Changing a minibinder against a DUF2442 domain

The starting design is a 68-residue helical minibinder that rests its first and third helices against strands and loops of the target, a DUF2442 domain-containing protein from Bacteroidota. All structures and outcomes here are computed rather than measured, with each effect reflecting how a model rates the predicted interface.

Target: MLITHHIETVIFDSNVIRVIIDGHLFEYPIEKISTKLALATDIERSCFKISPTGYGIHWPLIDEDISVDAFINKSLSYKKNS

Starting design: MSEEDEKRFKEDLKKAKKAYRILKKRNDPLYKAMIKEYGEPEEGSQGFDLHDFLRKNNLLDEAFRKTQ

Modelled complex:
């Protein structure tokens, strides 16, 4: 079964990345998501493309790709007391 | 486990970048179908767009067999 997502927002604020996926807000420390993004400049971070099905996010200036499922799964793992 | 899934995702994107170059050079029907539906990808996004298209249409295995 093909799962698609609607990504409304990708924002970097201090050391946090915020994304809105299917109307839900996910927020993480950038270094927990990607070392490349953690080391990137503001310009490099702001240059991104969301795939047509919402499966992934691509940062062409740093050649980084992150699946949308990684944001969803890491948020659940990160926000739980475990 | 979630790191393994993301590693595999990134590996597939590397394969898709290679596949894009080869399928375009051959004017392969898979390349033409992607262009018809998604349009010409921007520089730096060719493999990314192809991967999304092939995944959506369940064509990853066929494309990788032809190009890897």
């Amino acid at each position: 079964m093909l799962i698609t997502h609607h990504i409304e927002t990708v924002i970097f604020d201090s050391n946090v990345i915020r994304v809105i996926i299917d109307g839900h807000l996910f927020e993480y420390p950038i270094e927990k998501i990607s070392t490349k993004l953690a080391l990137a400049t503001d310009i490099e971070r702001s240059c991104f493309k969301i795939s047509p099905t919402g499966y992934g996010i691509h940062w062409p200036l740093i050649d980084e790709d992150i699946s949308v499922d990684a944001f969803i799964n890491k948020s659940l793992s990160y926000k739980k007391n475990s | 486990m979630s790191e393994e899934d993301e590693k595999r995702f990134k590996e597939d994107l590397k394969k898709a970048k290679k596949a894009y170059r080869i399928l375009k050079k051959r004017n392969d029907p898979l390349y033409k179908a992607m262009i018809k539906e998604y349009g010409e990808p921007e520089e730096g996004s060719q493999g990314f767009d192809l991967h999304d298209f092939l995944r959506k249409n369940n064509l990853l295995d066929e494309a990788f067999r032809k190009t890897q």

The binder's first helix follows the target from Asp63 to Ser67, while its third covers Lys49 to His58 and reaches Leu2. Every change is made in the binder, on the best design so far, and judged against that design.

Trial 1. Q: Asp52, in the third helix, hydrogen-bonds to target Ser51 and Thr53 and lies against Pro52. What follows from changing aspartate 52 to asparagine?
A: The change is predicted to destabilize the complex and is dropped. Asn52 gives up those hydrogen bonds for one to target Tyr55. An amide replaces one accepting oxygen with a donor, which probably suits this loop's hydroxyl and backbone donors less well.

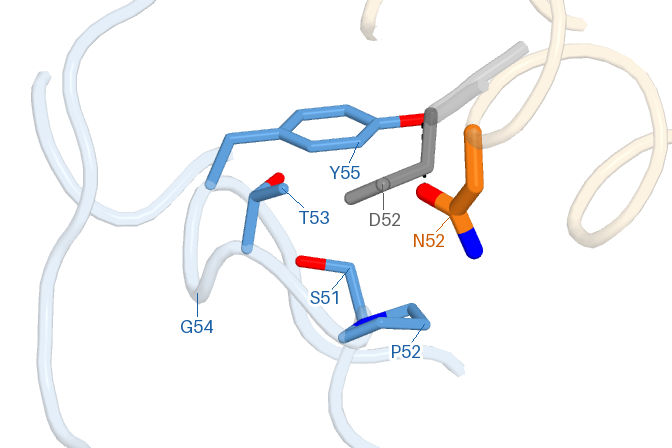
Aspartate 52 to asparagine beside target Ser51, Thr53 and Tyr55, with the old side chain gray, the new one orange and the target's residues blue. In every panel, a dashed line is a polar contact in that particular model; only those that persist from model to model count as bonds in the text.

Trial 2. Q: Phe9, in the first helix, sits against target Tyr55, Asp65, Ile66 and Ser67. How does phenylalanine 9 to leucine fare?
A: A weaker binder is expected, so Phe9 stays. Leucine reaches only target Tyr55 and Ser67, suggesting that it cannot cover the patch as the flat ring does.

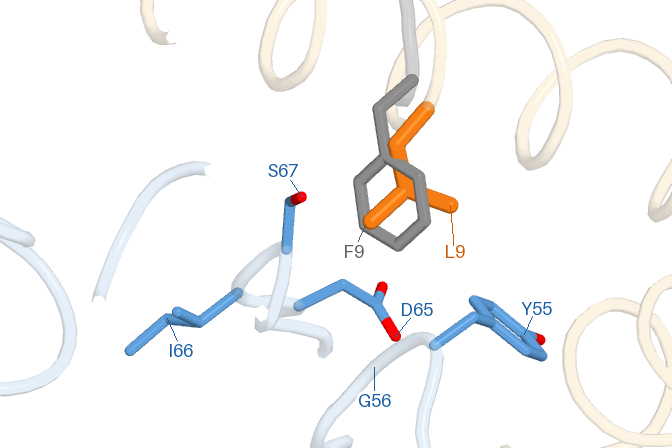
Phenylalanine 9 to leucine, with target Tyr55, Asp65, Ile66 and Ser67.

Trial 3. Q: Ser45, in a binder loop, touches target Lys49, and Arg55, in the third helix, touches target Leu2 and Tyr55. What comes of serine 45 to lysine with arginine 55 to leucine?
A: The pair scores far below the starting design and is discarded. The model cannot place the binder reliably. Repulsion from target Lys49 or the loss of arginine's reach could be responsible.

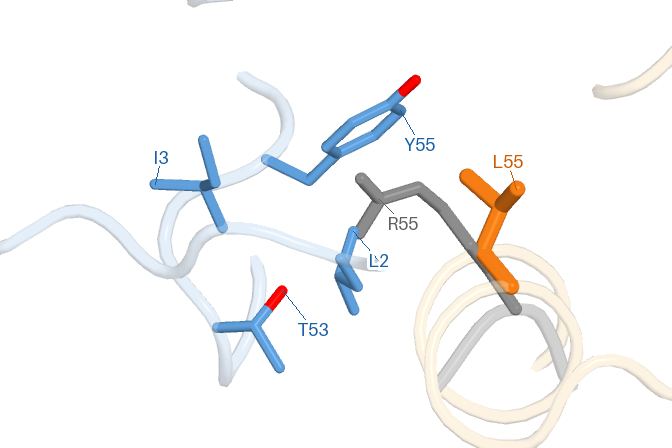
Arginine 55 to leucine, with target Leu2, Thr53 and Tyr55.

Trial 4. Q: In the first helix, Glu6 hydrogen-bonds to the backbone of target Ser67, next to the patch under Phe9. What about glutamate 6 to methionine with phenylalanine 9 to tryptophan?
A: Together they are expected to reduce affinity, and neither is kept. Met6 touches target Ser67 without the hydrogen bond, while Trp9 keeps the old contacts and adds Gly56. The lost bond or the bulkier ring may be the cost.

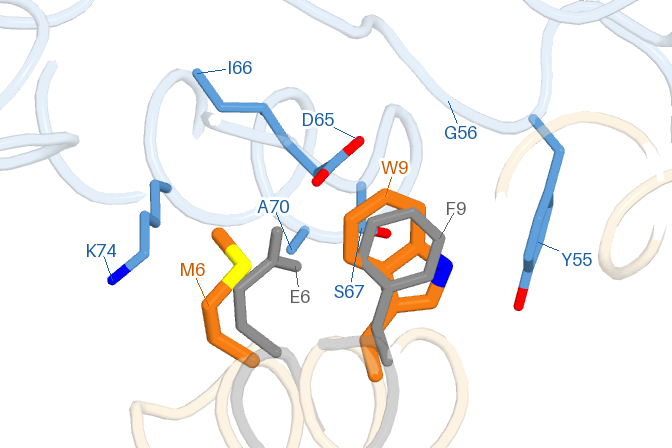
Glutamate 6 to methionine and phenylalanine 9 to tryptophan, with target Tyr55, Gly56, Asp65 and Ser67.

Trial 5. Q: Lys10, in the first helix, forms a salt bridge with target Glu64 and a hydrogen bond to the Asp65 backbone. The binder's loop residue Glu42 has no lasting contact. How do lysine 10 to leucine and glutamate 42 to aspartate perform?
A: They are predicted to stabilize the complex, and both carry forward. Leu10 only grazes target Asp65, and Asp42 stays clear. Elsewhere, binder Met1 reaches target Asp69 and Asn73, and Glu6 meets Ala70. The helix may settle differently, though this trial cannot divide the credit.

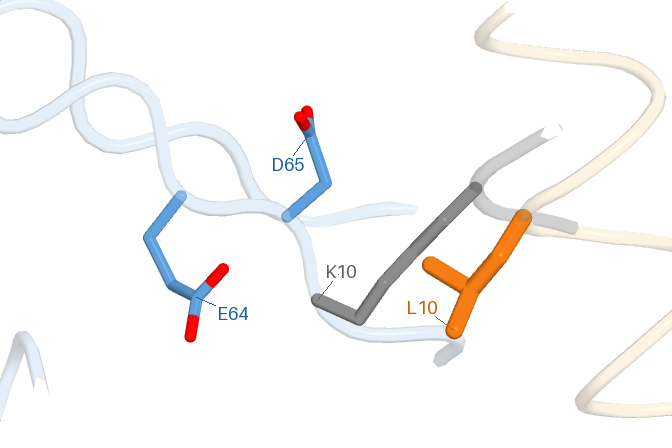
Lysine 10 to leucine, with target Glu64 and Asp65.

Trial 6. Q: Tyr38, in the second helix, rests on target Pro52. Binder Arg55 touches target Leu2 and now hydrogen-bonds to Tyr55. What is the effect of tyrosine 38 to phenylalanine with arginine 55 to tyrosine?
A: A much weaker binder is expected, with no dependable placement, and both changes are dropped. One removes a hydroxyl and the other trades a flexible cation for a rigid ring, and either could matter.

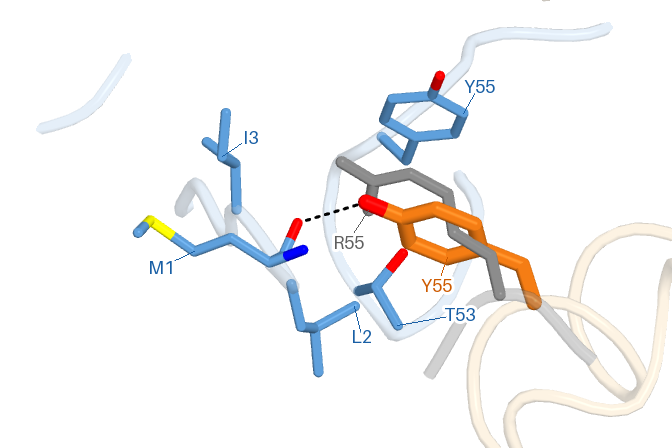
Arginine 55 to tyrosine, with target Leu2, Thr53 and Tyr55.

Trial 7. Q: His51, in the third helix, leans on target Tyr55. What does histidine 51 to methionine do?
A: It is expected to enhance affinity and joins the best design so far. Met51 touches the same tyrosine, and binder Phe48 gains both packing and a backbone hydrogen bond there, although Arg55 loses its bond. A flexible, nonpolar side chain plausibly fits the aromatic ring better.

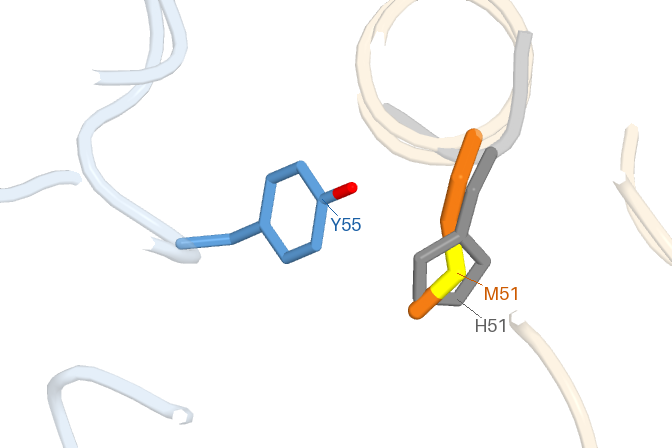
Histidine 51 to methionine, with target Tyr55.

Trial 8. Q: Binder Glu6 now touches target Ala70 and forms a salt bridge with Lys74, while Leu13, further along the first helix, touches target Asp65. What happens with glutamate 6 to glutamine and leucine 13 to tryptophan?
A: The variant scores far below the best design so far and is set aside. Its position on the target is uncertain. Glutamine cannot form the salt bridge, and tryptophan may crowd the target's strand.

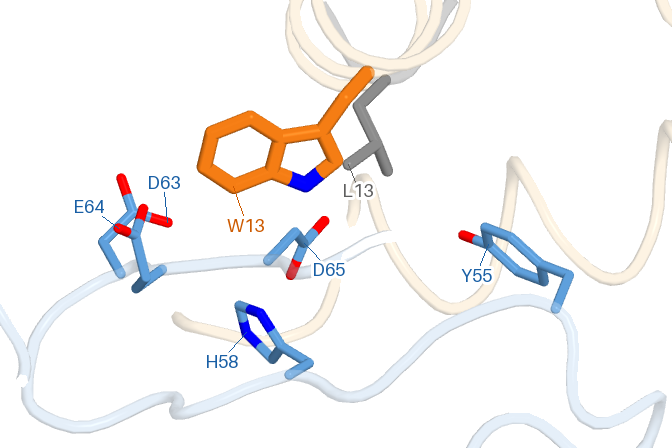
Leucine 13 to tryptophan, with target Tyr55, Asp63 and Asp65.

Trial 9. Q: Binder Phe9 lies against target Tyr55 and Asp65 through Ser67. How does phenylalanine 9 to tryptophan fare alone?
A: It is predicted to destabilize the complex greatly, so Phe9 remains. Trp9 touches the same residues, leaving the loss unexplained by contacts. Since leucine also did worse, the site seems to prefer phenylalanine's size and shape.

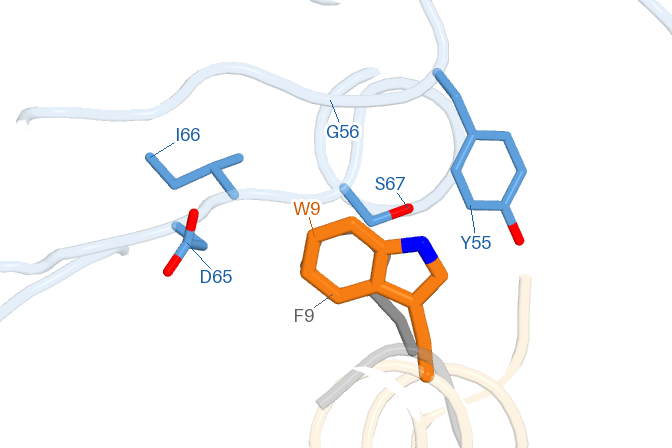
Phenylalanine 9 to tryptophan, with target Tyr55, Asp65, Ile66 and Ser67.

Trial 10. Q: In the third helix, Phe48 spans target Lys49 to Ser51 and Tyr55 to His58, and Met51 touches target Tyr55. What results from phenylalanine 48 to leucine with methionine 51 to phenylalanine?
A: Affinity is expected to fall sharply, and neither change survives. Leu48 retains only target Ser51, Gly56 and His58, and Phe51 makes no lasting contact. A ring at 51 apparently cannot replace the one removed from 48.

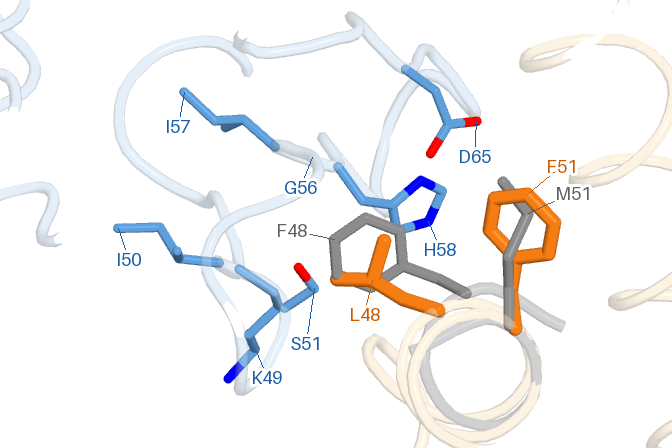
Phenylalanine 48 to leucine and methionine 51 to phenylalanine, with target Lys49, Ser51, Gly56 and His58.

Trial 11. Q: Binder Phe9 covers the patch around target Ile66, and Asp52 hydrogen-bonds to target Ser51 and Thr53. How do phenylalanine 9 to valine and aspartate 52 to tyrosine compare?
A: The result is expected to be a far weaker binder and is not kept. No trustworthy arrangement emerges, perhaps because both contacting helices are disturbed, one losing a ring and the other a carboxylate.

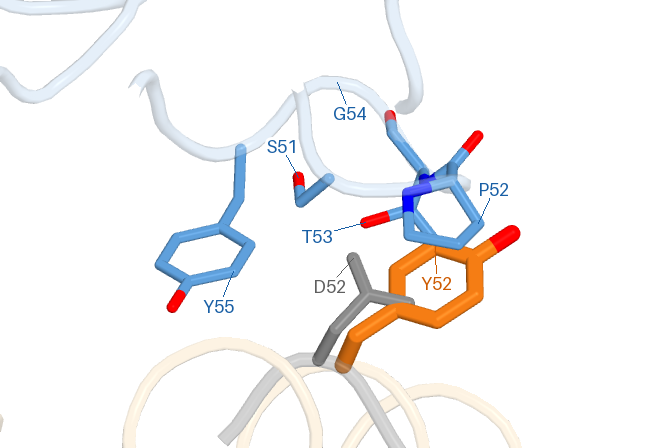
Aspartate 52 to tyrosine, with the variant laid onto the earlier design's pose beside target Ser51, Pro52 and Thr53.

Trial 12. Q: Binder Leu10 has no persistent contact with the target. What follows from changing leucine 10 to lysine, its original residue?
A: The reversal scores below the best design so far, so leucine stays. Lys10 regains its bonds to target Glu64 and Asp65, but binder Glu6 loses Ala70 and Lys74, and Tyr38 leaves Pro52. This supports a role for leucine in trial 5 and suggests that one salt bridge can cost better contacts elsewhere.

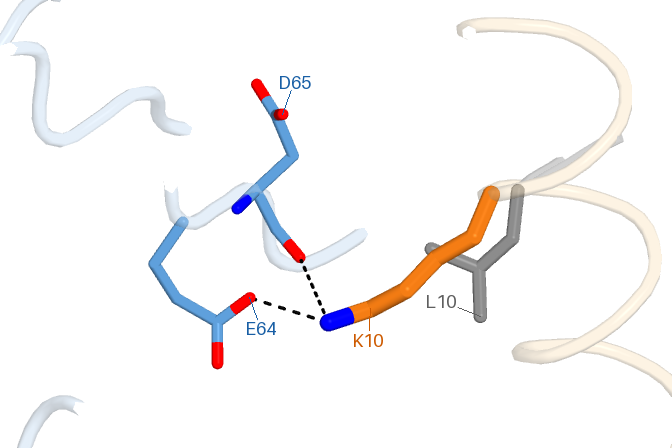
Leucine 10 to lysine, with target Glu64 and Asp65.

Trial 13. Q: Binder Asp52 hydrogen-bonds into the target loop at Ser51 and Thr53. What does aspartate 52 to tyrosine do by itself?
A: It is predicted to destabilize the complex severely and is dropped. Tyr52 lies against target Leu2, Thr53 and Tyr55 without hydrogen bonds. The binder shifts, pulling Phe9 off target Asp65 and Ile66. As with asparagine, the loop seems to miss a compact carboxylate.

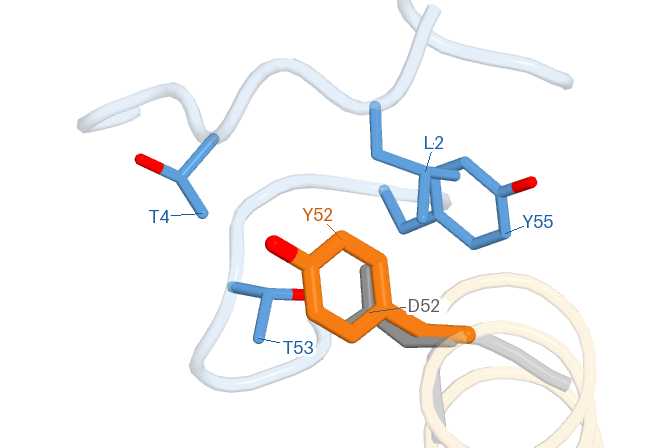
Aspartate 52 to tyrosine, with the old binder laid onto the new pose beside target Leu2, Thr53 and Tyr55.

Trial 14. Q: Ser2, at the start of the first helix, makes no regular contact, and binder Arg55 touches target Tyr55. What comes of serine 2 to lysine with arginine 55 to lysine?
A: A large loss of affinity is expected, and both are discarded. Lys55 still touches the target tyrosine. Lys2 hydrogen-bonds to the backbone of target Lys32 but crowds Lys74, whose salt bridge with binder Glu6 disappears. Charge repulsion is plausible, though the loss of arginine may contribute.

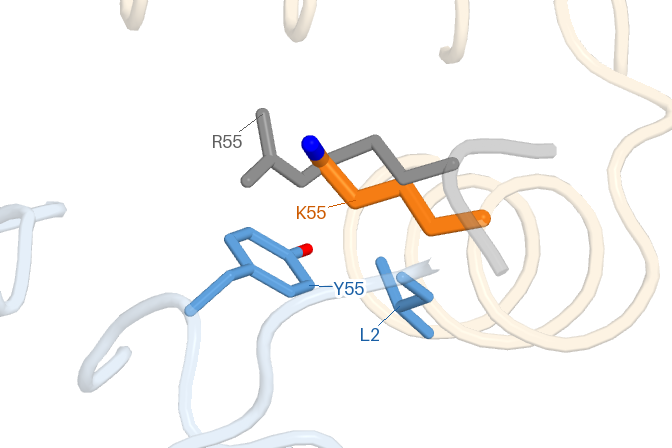
Arginine 55 to lysine, with target Leu2 and Tyr55.

Trial 15. Q: Binder Asp52 bonds to target Ser51 and Thr53, and Lys56, a helical turn away, touches target Leu2 and Thr53. How does aspartate 52 to asparagine fare with lysine 56 to arginine?
A: The pair scores far below the best design so far and is left behind. The model finds no convincing way to seat it. Asparagine alone was unfavorable in trial 1, but arginine's share is unknown.

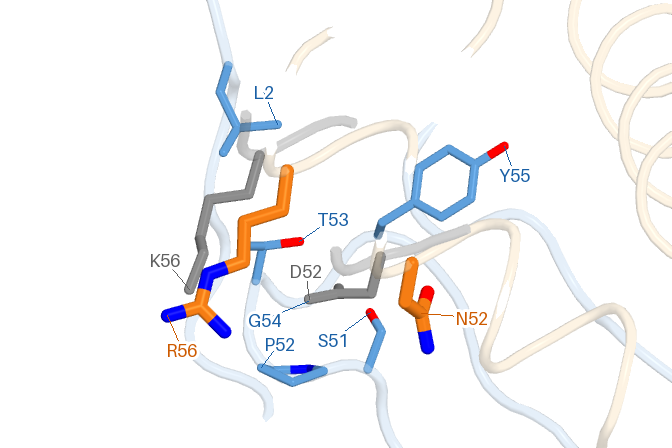
Aspartate 52 to asparagine and lysine 56 to arginine, with target Leu2, Ser51 and Thr53.

Trial 16. Q: Binder Leu13 rests against target Asp65. What is the effect of leucine 13 to glutamate?
A: A much weaker binder is expected, and Leu13 is retained. Glu13 gains a hydrogen bond to target Tyr55 but brings its negative charge close to Asp65. Repulsion probably outweighs the new bond.

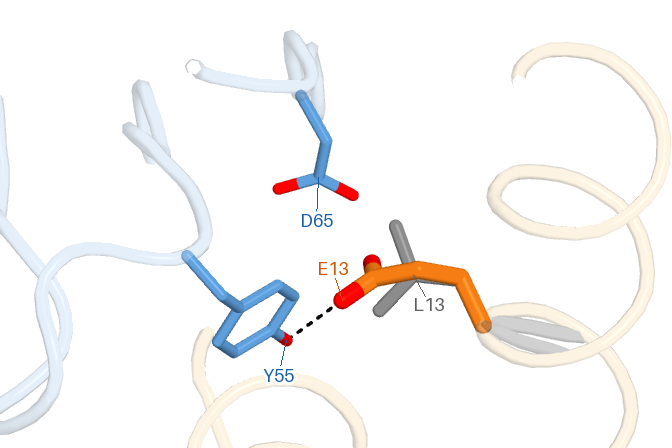
Leucine 13 to glutamate, with target Tyr55 and Asp65.

Trial 17. Q: The binder's loop residue Glu43 brushes target Pro60, and Phe48 packs broadly between target Lys49 and His58. What happens with glutamate 43 to aspartate and phenylalanine 48 to tyrosine?
A: They are predicted to destabilize the complex greatly and are dropped. The binder's placement becomes unreliable. The enclosed site around position 48 may lack room for a hydroxyl, although neither change is tested alone.

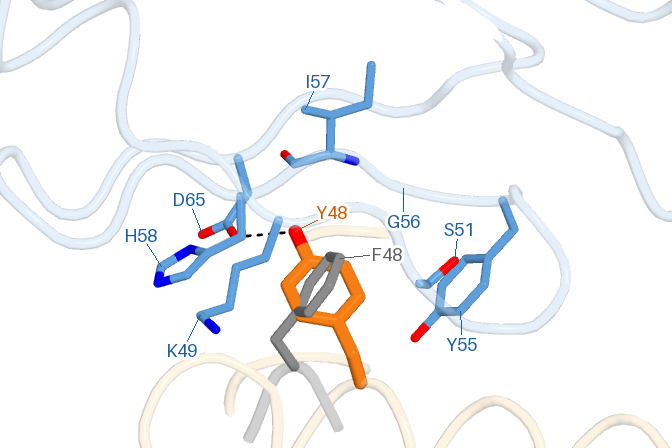
Phenylalanine 48 to tyrosine, with target Lys49, Ser51, Gly56 and His58.

Trial 18. Q: Met1, at the binder's tip, scarcely reaches target Asn73, and Gln46, in the third helix, has no stable contact. What about methionine 1 to serine with glutamine 46 to glutamate?
A: The pair scores above the best design so far and is kept. Neither new residue makes lasting contact with the target, so the contacts do not explain the gain.

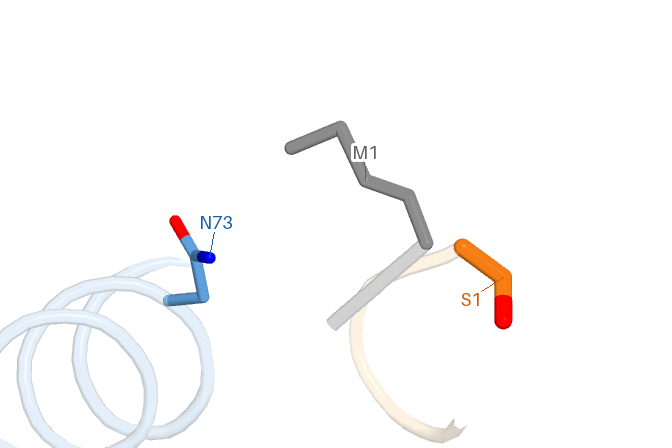
Methionine 1 to serine, with target Asn73.

The best design overall comes from trial 18 and carries Ser1, Leu10, Asp42, Glu46 and Met51. Its interface is confidently modelled, and it is expected to be a far stronger binder than the starting design.

Final design: SSEEDEKRFLEDLKKAKKAYRILKKRNDPLYKAMIKEYGEPDEGSEGFDLMDFLRKNNLLDEAFRKTQ

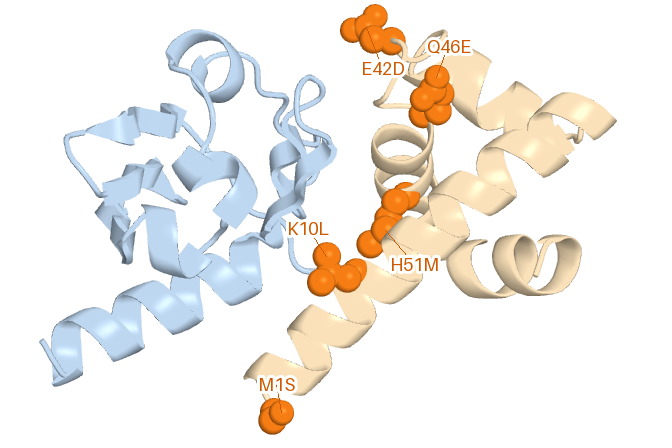
The whole final complex, with the target pale blue, the binder pale orange and the side chains that differ from the start as orange spheres.

For this target, the predictions favor two phenylalanines in the binder: Phe9 against target Tyr55 and Asp65 through Ser67, and Phe48 across target Lys49 to Ser51 and Tyr55 to His58. Both smaller and larger replacements score lower, though position 48 is only changed alongside another. They also favor a small carboxylate at binder position 52 to bond with target Ser51 and Thr53, a flexible methionine at 51 against target Tyr55, and leucine at 10 and 13.

Around this core, binder Glu6, Lys17 and Asp49 pair with target Lys74, Asp63 and Lys49, respectively. Binder Arg55 seems worth keeping, although its replacements all come with a second change. The predictions argue against an acid beside target Asp65, an amide or bulky ring at binder position 52 and, less certainly, positive charge near target Lys74 or Lys49. They also caution against valuing a new salt bridge or hydrogen bond without checking what the rest of the interface gives up.